# What does a Sel1 repeat protein ask of a minibinder?

A phenylalanine sits among the helices of this binding site, its aromatic ring surrounded by a mix of hydrophobic and polar residues. It belongs to the target, a Sel1 repeat family protein from Flavobacteriales. Every structure here is computed, and each verdict on binding comes from those models rather than from measurement.

Target sequence: MMMAYSDGKGVEPNYPKAFEYAMKCALNNDATCMFNVVTAYKDGIGTEKSKGKMLEWAYKLGKLKNPENLNLSGRITSARLNLAYMFRDGIDLEKDIYKSYVWFLIYNENKRDFSVFQQDDVVKEIQEVEKKLTKKQKSEAITEAEKILERKLLNLSNLYKSDI

Starting 71-residue binder: GRVIEVNLIAPNGESISFALVVKSPEEQRKALLKVLKKLNVSEKRIEEVLKIVEEEAKKRSYFDVITVPLN

Modelled complex:
């Protein structure tokens, strides 16, 4: 977890310098660097602890297009699932069941690329969130998810499927 | 709930990454075992990896990664 940067003087971490480089890299839409920026703001590593900035960068990470590289795609997909849970449970942000559902829909798009081997449980949790939404809200969530991804959802037919 | 990333490192240096939903140790173990059984990993190493992930998951929150060598 610790992000380290050596300025050639030894092995001691220079957390502020490591954060600076992570941010420059993240501004170029690198998923790993974005993940590191999220963690840095979450824990105050090399920068101030900030839930607002952590969330801002978590959104940027979750919005990335999934590349063919499965490890990078999995990092993006796991970020989407984290956002869905954070909104569902009110973790470090205000609980918002509608936004939770939007992020579950986005997560669903690439869940096969990075296996969540507990998919039976996630499907049940999606269904529980759906029970709290009107038919209109569910339709609006699809539109919102497509706006975030800048494309149509392609995996809705598998929303309730696990074991993939 | 929370999700952490588990990054498994094969002897050849290649990595395999997946999301782990942090739940009870028993549920996490069941899920991780499914992944490890698909890999050519000794039963002894499988048990070691399961224990490492269980202990590390207790220390982690959301947007964290655990890296574990398979050999």
């Amino acid at each position: 977890m610790m992000m380290a940067y050596s300025d050639g003087k030894g092995v001691e971490p220079n957390y502020p310098k490591a954060f600076e480089y992570a941010m420059k890299c993240a501004l170029n839409n690198d998923a790993t660097c974005m993940f590191n920026v999220v963690t840095a703001y979450k824990d105050g590593i090399g920068t101030e602890k900030s839930k607002g900035k952590m969330l801002e960068w978590a959104y940027k990470l979750g919005k990335l297009k999934n590349p063919e590289n499965l490890n990078l795609s999995g990092r993006i997909t796991s970020a989407r699932l984290n956002l869905a849970y954070m909104f569902r449970d009110g973790i470090d942000l205000e609980k918002d069941i509608y936004k939770s559902y939007v992020w579950f829909l986005i997560y669903n798009e690439n869940k096969r690329d990075f296996s969540v081997f507990q998919q039976d449980d996630v499907v049940k949790e999606i269904q529980e969130v759906e029970k709290k939404l009107t038919k209109k809200q569910k339709s609006e969530a699809i539109t919102e998810a497509e706006k975030i991804l800048e494309r149509k959802l392609l995996n809705l037919s598998n929303l309730y499927k696990s074991d993939i | 709930g929370r999700v952490i990333e588990v990054n498994l490192i094969a002897p050849n240096g290649e990595s395999i990454s997946f999301a782990l939903v942090v739940k009870s140790p028993e549920e996490q173990r069941k899920a991780l075992l499914k992944v490890l059984k698909k890999l050519n990993v000794s039963e002894k190493r499988i048990e070691e990896v399961l224990k490492i992930v269980e202990e590390e998951a207790k220390k982690r929150s959301y947007f964290d990664v655990i890296t574990v060598p398979l050999n």

Each variant mutates the parent sequence, meaning the best binder so far, and is compared with it. Mutations carry forward only where stated.

## 1. Positions 6 and 60

Binder Val6 has no steady contact, and Arg60 grazes target Met1. Would mutating valine 6 to asparagine and arginine 60 to glutamate give a stronger or weaker binder?

Far weaker, the prediction says. No reliable pose emerges, so contacts cannot explain the loss.

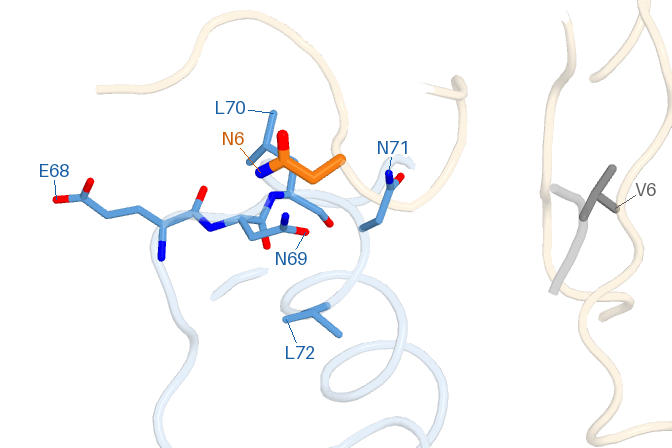
Valine 6 (gray) to asparagine (orange), overlaid on the parent's pose, with target Glu68 through Leu72 in blue. Dashes in these pictures mark polar contacts in a single prediction; the text goes by what most predictions agree on, which may be fewer bonds.

## 2. Positions 28 and 63

Binder Gln28 lacks steady contacts, while Phe63 nestles among target Phe35, Val38, Ala58, Ala79, Asn82 and Met86. Assume we mutate glutamine 28 to phenylalanine and phenylalanine 63 to valine. Is binding predicted to drop?

Yes, and the pose becomes uncertain. Valine may underfill this largely hydrophobic pocket, though either mutation could be responsible.

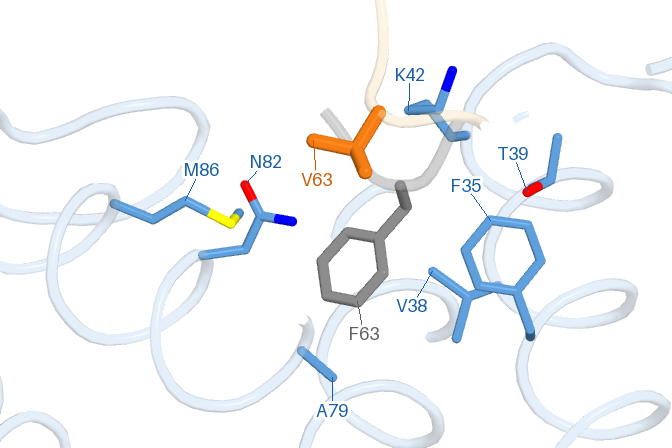
Phenylalanine 63 to valine, overlaid on the parent's pose, with target Phe35, Val38 and Met86.

## 3. Position 16

Binder Ile16 has no regular partner on the target. How does isoleucine 16 to threonine alter recognition?

Predicted recognition is about the same, probably because threonine finds no partner either.

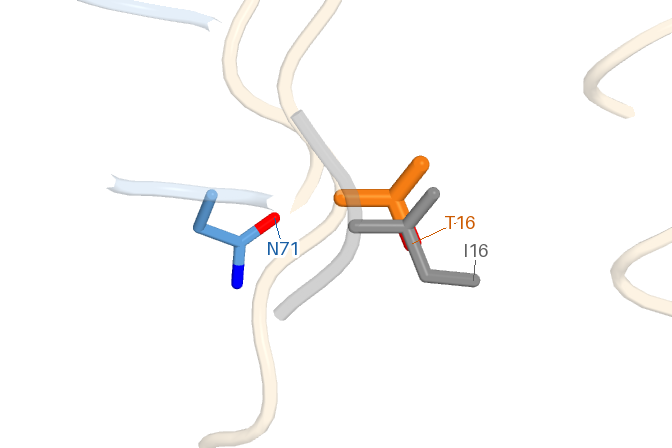
Isoleucine 16 to threonine, with target Asn71.

## 4. Positions 5 and 23

Binder Glu5 forms a salt bridge with target Arg75, while binder Lys23 touches target Asp121 and pairs with Glu125. Do glutamate 5 to tyrosine and lysine 23 to arginine weaken the interaction?

No, the modelled interaction is essentially unaffected. The tyrosine meets target Phe35, Gly74, Arg75 and the Asn71 backbone. The arginine pairs with both acids and hydrogen-bonds to target Tyr85. These extra contacts bring no evident gain.

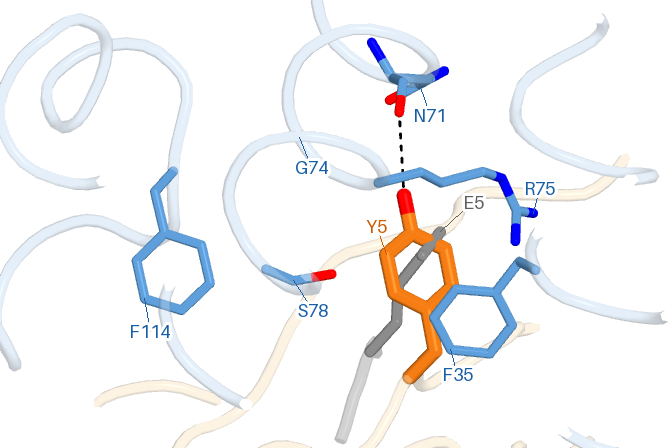
Glutamate 5 to tyrosine, with target Phe35, Asn71 and Arg75.

## 5. Position 19

Binder Ala19, in the second strand, rests against target Phe114. Does alanine 19 to glycine improve complementarity?

Yes, predicted binding improves, and the mutation is kept. Glycine forms backbone-to-backbone hydrogen bonds with target Ser115 and Phe117, perhaps by adopting a shape that alanine disfavors.

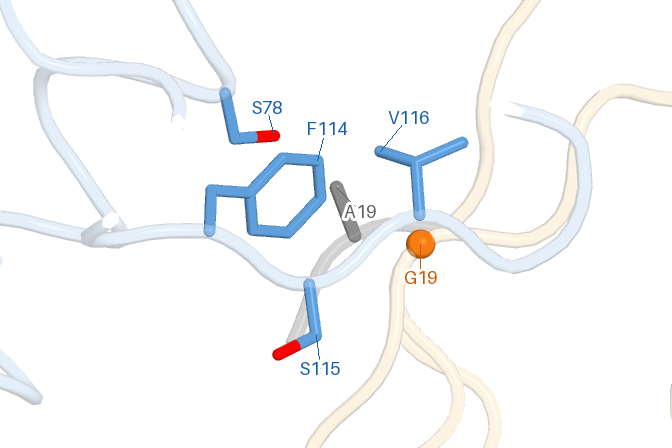
Alanine 19 to glycine, with target Phe114 and Ser115.

## 6. Position 21

Binder Val21 holds target Gln118 through packing and a backbone hydrogen bond. What does valine 21 to isoleucine mean for binding?

Computed binding is essentially unaltered. Isoleucine adds target Val116, but binder Val3 loses its packing against target Asn82, possibly an even trade.

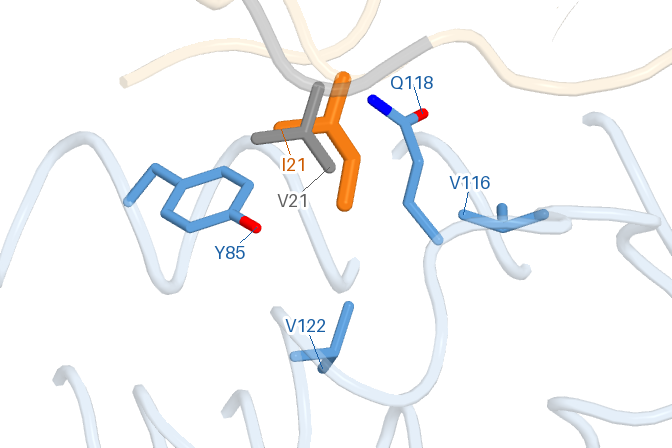
Valine 21 to isoleucine, with target Val116 and Gln118.

## 7. Positions 16, 21 and 27

Binder Ile16 and Glu27 lack steady contacts, and Val21 holds target Gln118. Would isoleucine 16 to valine, valine 21 to isoleucine and glutamate 27 to tyrosine make a stronger or weaker binder?

Stronger, by prediction, and all three carry forward. The isoleucine adds target Leu81 and Phe114, and the tyrosine lies against target Asp121. Removing a negative charge near that aspartate may help, but this variant does not isolate the effect.

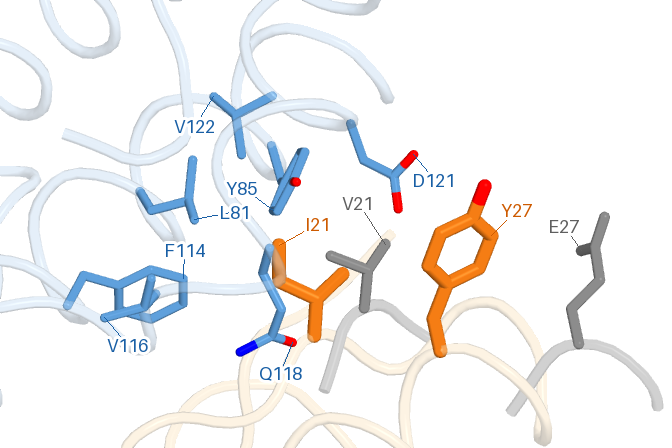
Valine 21 to isoleucine and glutamate 27 to tyrosine, with target Leu81, Phe114, Gln118 and Asp121.

## 8. Position 19

The backbone of binder Gly19 now hydrogen-bonds to target Gln118. Suppose we mutate glycine 19 to proline. Is binding expected to fall?

No, it is expected to rise, and proline joins the parent sequence. The hydrogen bond survives, and the residue settles against target Gly74, Thr77, Ser78 and Phe114. Proline often disrupts strands, but here it may fix a useful backbone shape while adding packing.

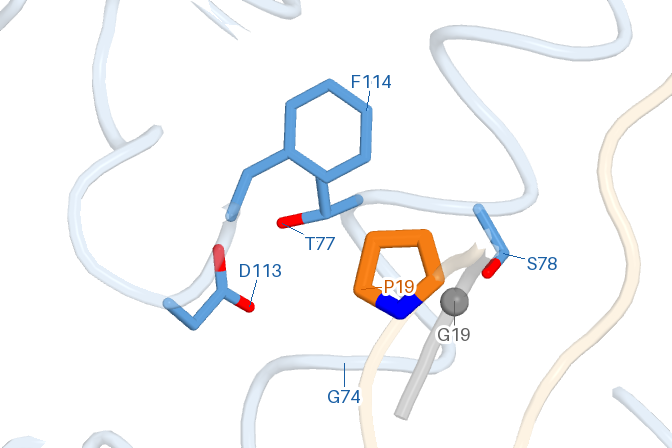
Glycine 19 to proline, with target Gly74, Thr77, Ser78 and Phe114.

## 9. Positions 5 and 38

Binder Lys38 has no steady contact, while Glu5 touches target Phe35, Gly74, Arg75 and Ser78. How do glutamate 5 to asparagine and lysine 38 to valine alter recognition?

Modelled recognition improves, and both are kept. Asparagine retains the packing with target Phe35 and a hydrogen bond to Ser78, while valine finds no lasting partner. A compact neutral group may suit position 5, although the credit cannot be divided.

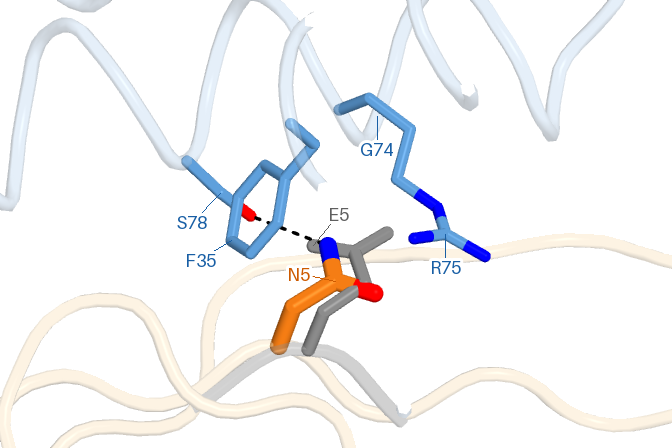
Glutamate 5 to asparagine, with target Phe35 and Ser78.

## 10. Position 65

Binder Val65, in the third strand, leans on target Phe35. Does valine 65 to threonine weaken the interaction?

No, the prediction hardly moves. Threonine only brushes the ring, suggesting that this contact is secondary.

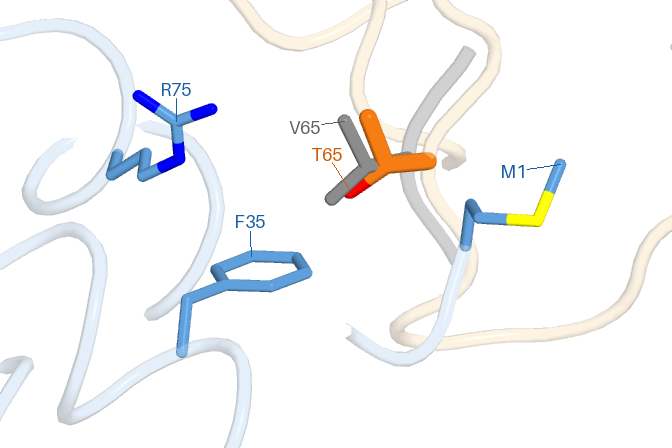
Valine 65 to threonine, with target Phe35.

## 11. Position 15

Binder Ser15 just reaches target Asn71. Does serine 15 to lysine improve the fit?

No, predicted binding worsens. Lysine merely skims target Asn71 and Leu72, which leaves the loss unexplained.

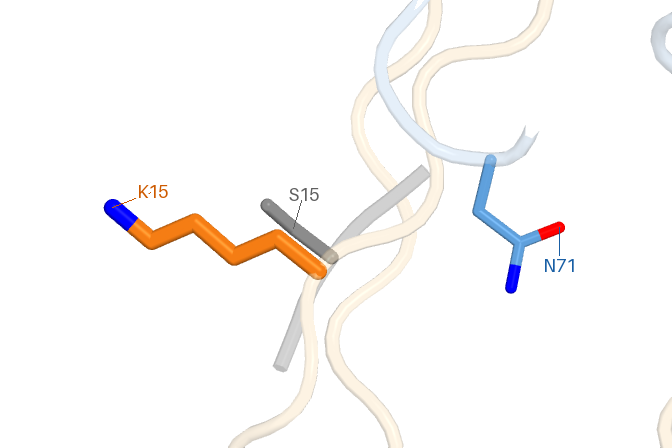
Serine 15 to lysine, with target Asn71.

## 12. Positions 21, 23 and 61

Binder Ile21 meets target Leu81, Tyr85 and Gln118, binder Lys23 pairs with target Asp121, and binder Ser61 grazes target Lys42. What follows from isoleucine 21 to leucine, lysine 23 to arginine and serine 61 to alanine?

Computed binding is reduced. Leucine gains target Val122 but loses Leu81 and the backbone hydrogen bond to Gln118. That may outweigh arginine's added bonds to target Tyr85 and Glu125, though no mutation is tested alone. Alanine makes no steady contact.

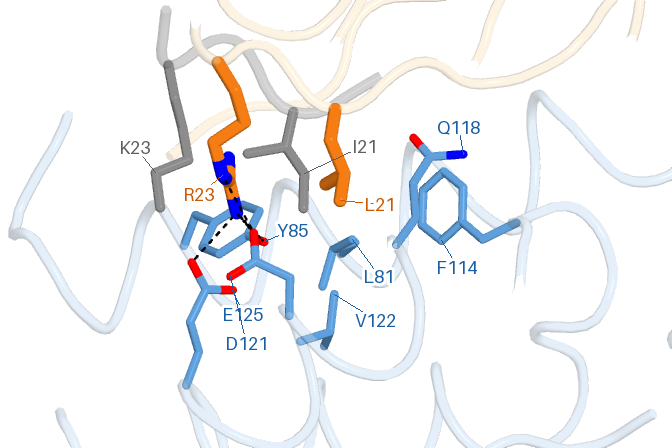
Isoleucine 21 to leucine and lysine 23 to arginine, with target Tyr85, Gln118, Asp121 and Glu125.

## 13. Positions 19 and 60

Binder Arg60 now lacks steady contacts, and Pro19 sits against target Thr77 and Ser78. Would proline 19 to threonine and arginine 60 to serine strengthen or weaken binding?

They are predicted to weaken it greatly, despite threonine's hydrogen bonds to target Gly74 and Ser78. Losing proline's backbone shape is a plausible cause, though the serine may contribute.

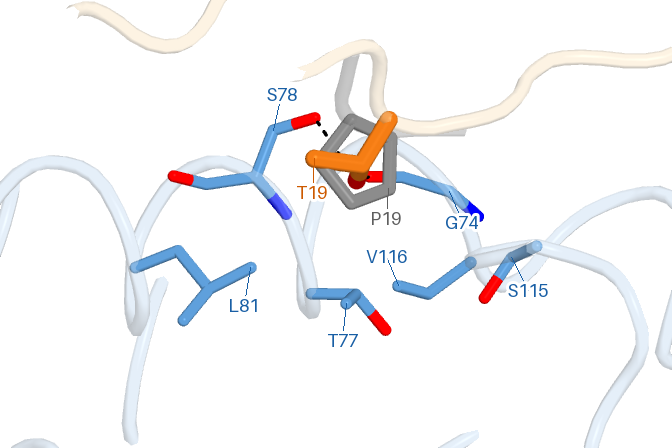
Proline 19 to threonine, with target Gly74, Thr77 and Ser78.

## 14. Position 5

Binder Asn5 touches target Phe35 and hydrogen-bonds to Ser78. If we mutate asparagine 5 to aspartate, is binding predicted to drop?

Yes. Aspartate keeps both contacts and adds a salt bridge to target Arg75, but binder Val3 and Tyr27 lose hydrogen bonds to the target. Stripping water from a charge beside an aromatic ring may cost more than the bridge returns.

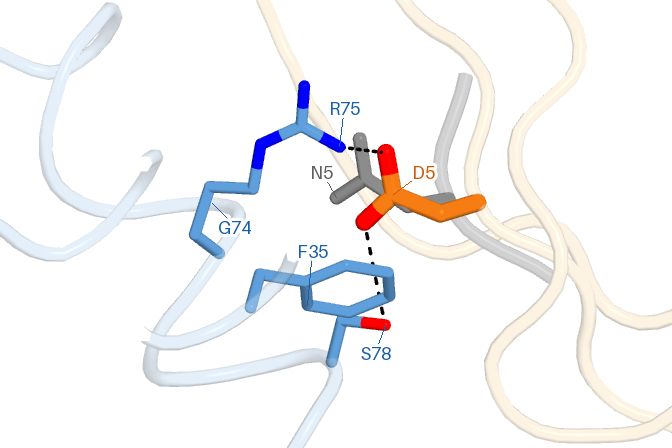
Asparagine 5 to aspartate, with target Phe35, Arg75 and Ser78.

## 15. Position 62

Binder Tyr62, in a loop, covers target Asn82, Met86 and Ile91. How does tyrosine 62 to isoleucine change recognition?

Predicted recognition worsens. A backbone hydrogen bond to target Lys42 remains, but contact with Ile91 disappears, suggesting that the ring's reach matters.

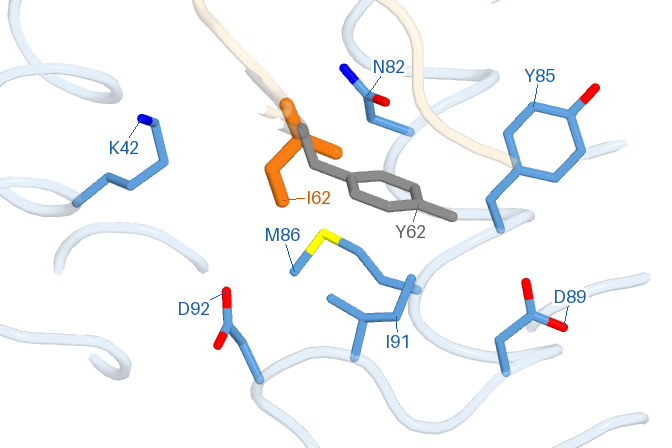
Tyrosine 62 to isoleucine, with target Asn82, Met86 and Ile91.

## 16. Positions 15, 17 and 62

Binder Ser15 and Ser17 border target Asn71, and binder Tyr62 covers target Asn82, Met86 and Ile91. Do serine 15 to histidine, serine 17 to tyrosine and tyrosine 62 to serine weaken the interaction?

Yes, the modelled interaction weakens sharply. Both new rings meet target Asn71, and the tyrosine also reaches Phe35, Gly74 and Arg75. The new serine, however, loses target Asn82 and Ile91. That fits a need for bulk at position 62, without clearing the other mutations.

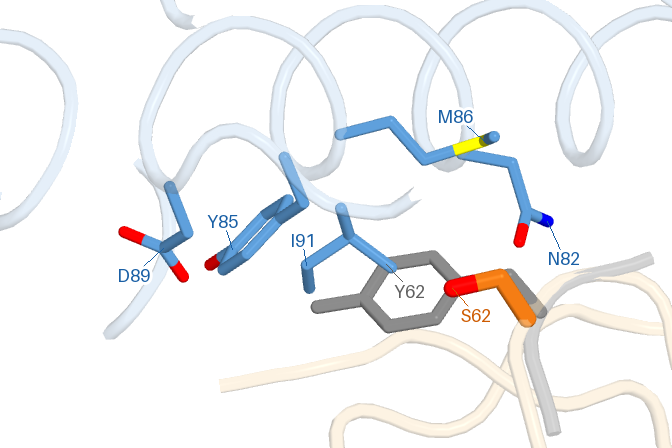
Tyrosine 62 to serine, with target Asn82, Met86 and Ile91.

## 17. Position 17

Binder Ser17 rests on target Asn71. Does serine 17 to glycine improve complementarity?

No, computed binding worsens. Glycine only grazes target Asn71 and Gly74, and its flexibility may loosen the strand.

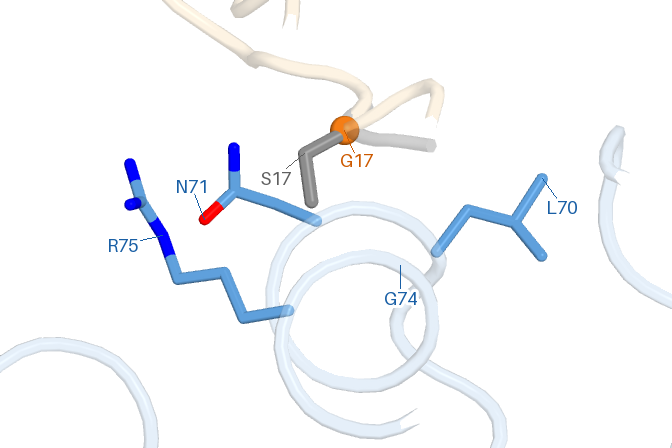
Serine 17 to glycine, with target Asn71 and Gly74.

## 18. Positions 7 and 64

Binder Asn7 brushes target Arg75, and binder Asp64 pairs with target Lys42, close to Asp43. What is the consequence of asparagine 7 to aspartate and aspartate 64 to proline?

Predicted binding is greatly reduced. The new aspartate pairs with target Arg75, but target Lys42 loses both its salt bridge and its hydrogen bond to the backbone of binder Tyr62. Proline is the likelier cause, though it is not tested alone.

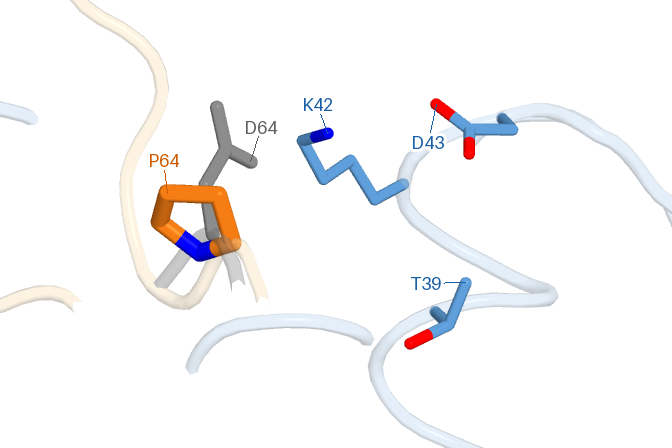
Aspartate 64 to proline, with target Thr39, Lys42 and Asp43.

## What does this target want?

The best design is variant 9, predicted to bind far better than the start, with a confidently modelled interface. It carries Asn5, Val16, Pro19, Ile21, Tyr27 and Val38.

Final sequence: GRVINVNLIAPNGESVSFPLIVKSPEYQRKALLKVLKVLNVSEKRIEEVLKIVEEEAKKRSYFDVITVPLN

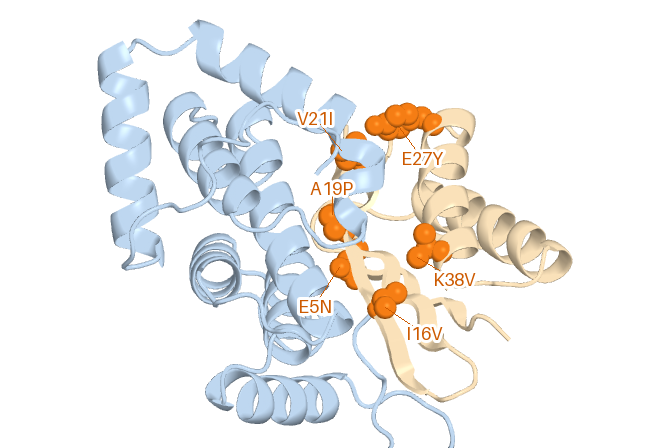
The final complex, with the target pale blue, the binder pale orange and side chains that differ from the start as orange spheres.

The predictions favor an aromatic binder loop, with Phe63 filling the pocket beside target Phe35 and binder Tyr62 reaching target Met86 and Ile91. An acid at binder position 64 completes this anchor by pairing with target Lys42.

Along the binder's strands, they favor neutral asparagine at 5, serine at 17 and proline at 19, the last against target Thr77 and Ser78. Branched hydrophobic residues at binder positions 3 and 21 cover target Leu81 and Tyr85 while making backbone hydrogen bonds. Binder Lys23 and Tyr27 engage target Asp121, though their separate worth is untested.

The models argue against shrinking the loop's aromatics or placing aspartate at 5, lysine at 15, glycine at 17 or, probably, proline at 64. On this surface, they tend to reward close packing and preserved backbone hydrogen bonds more than added salt bridges.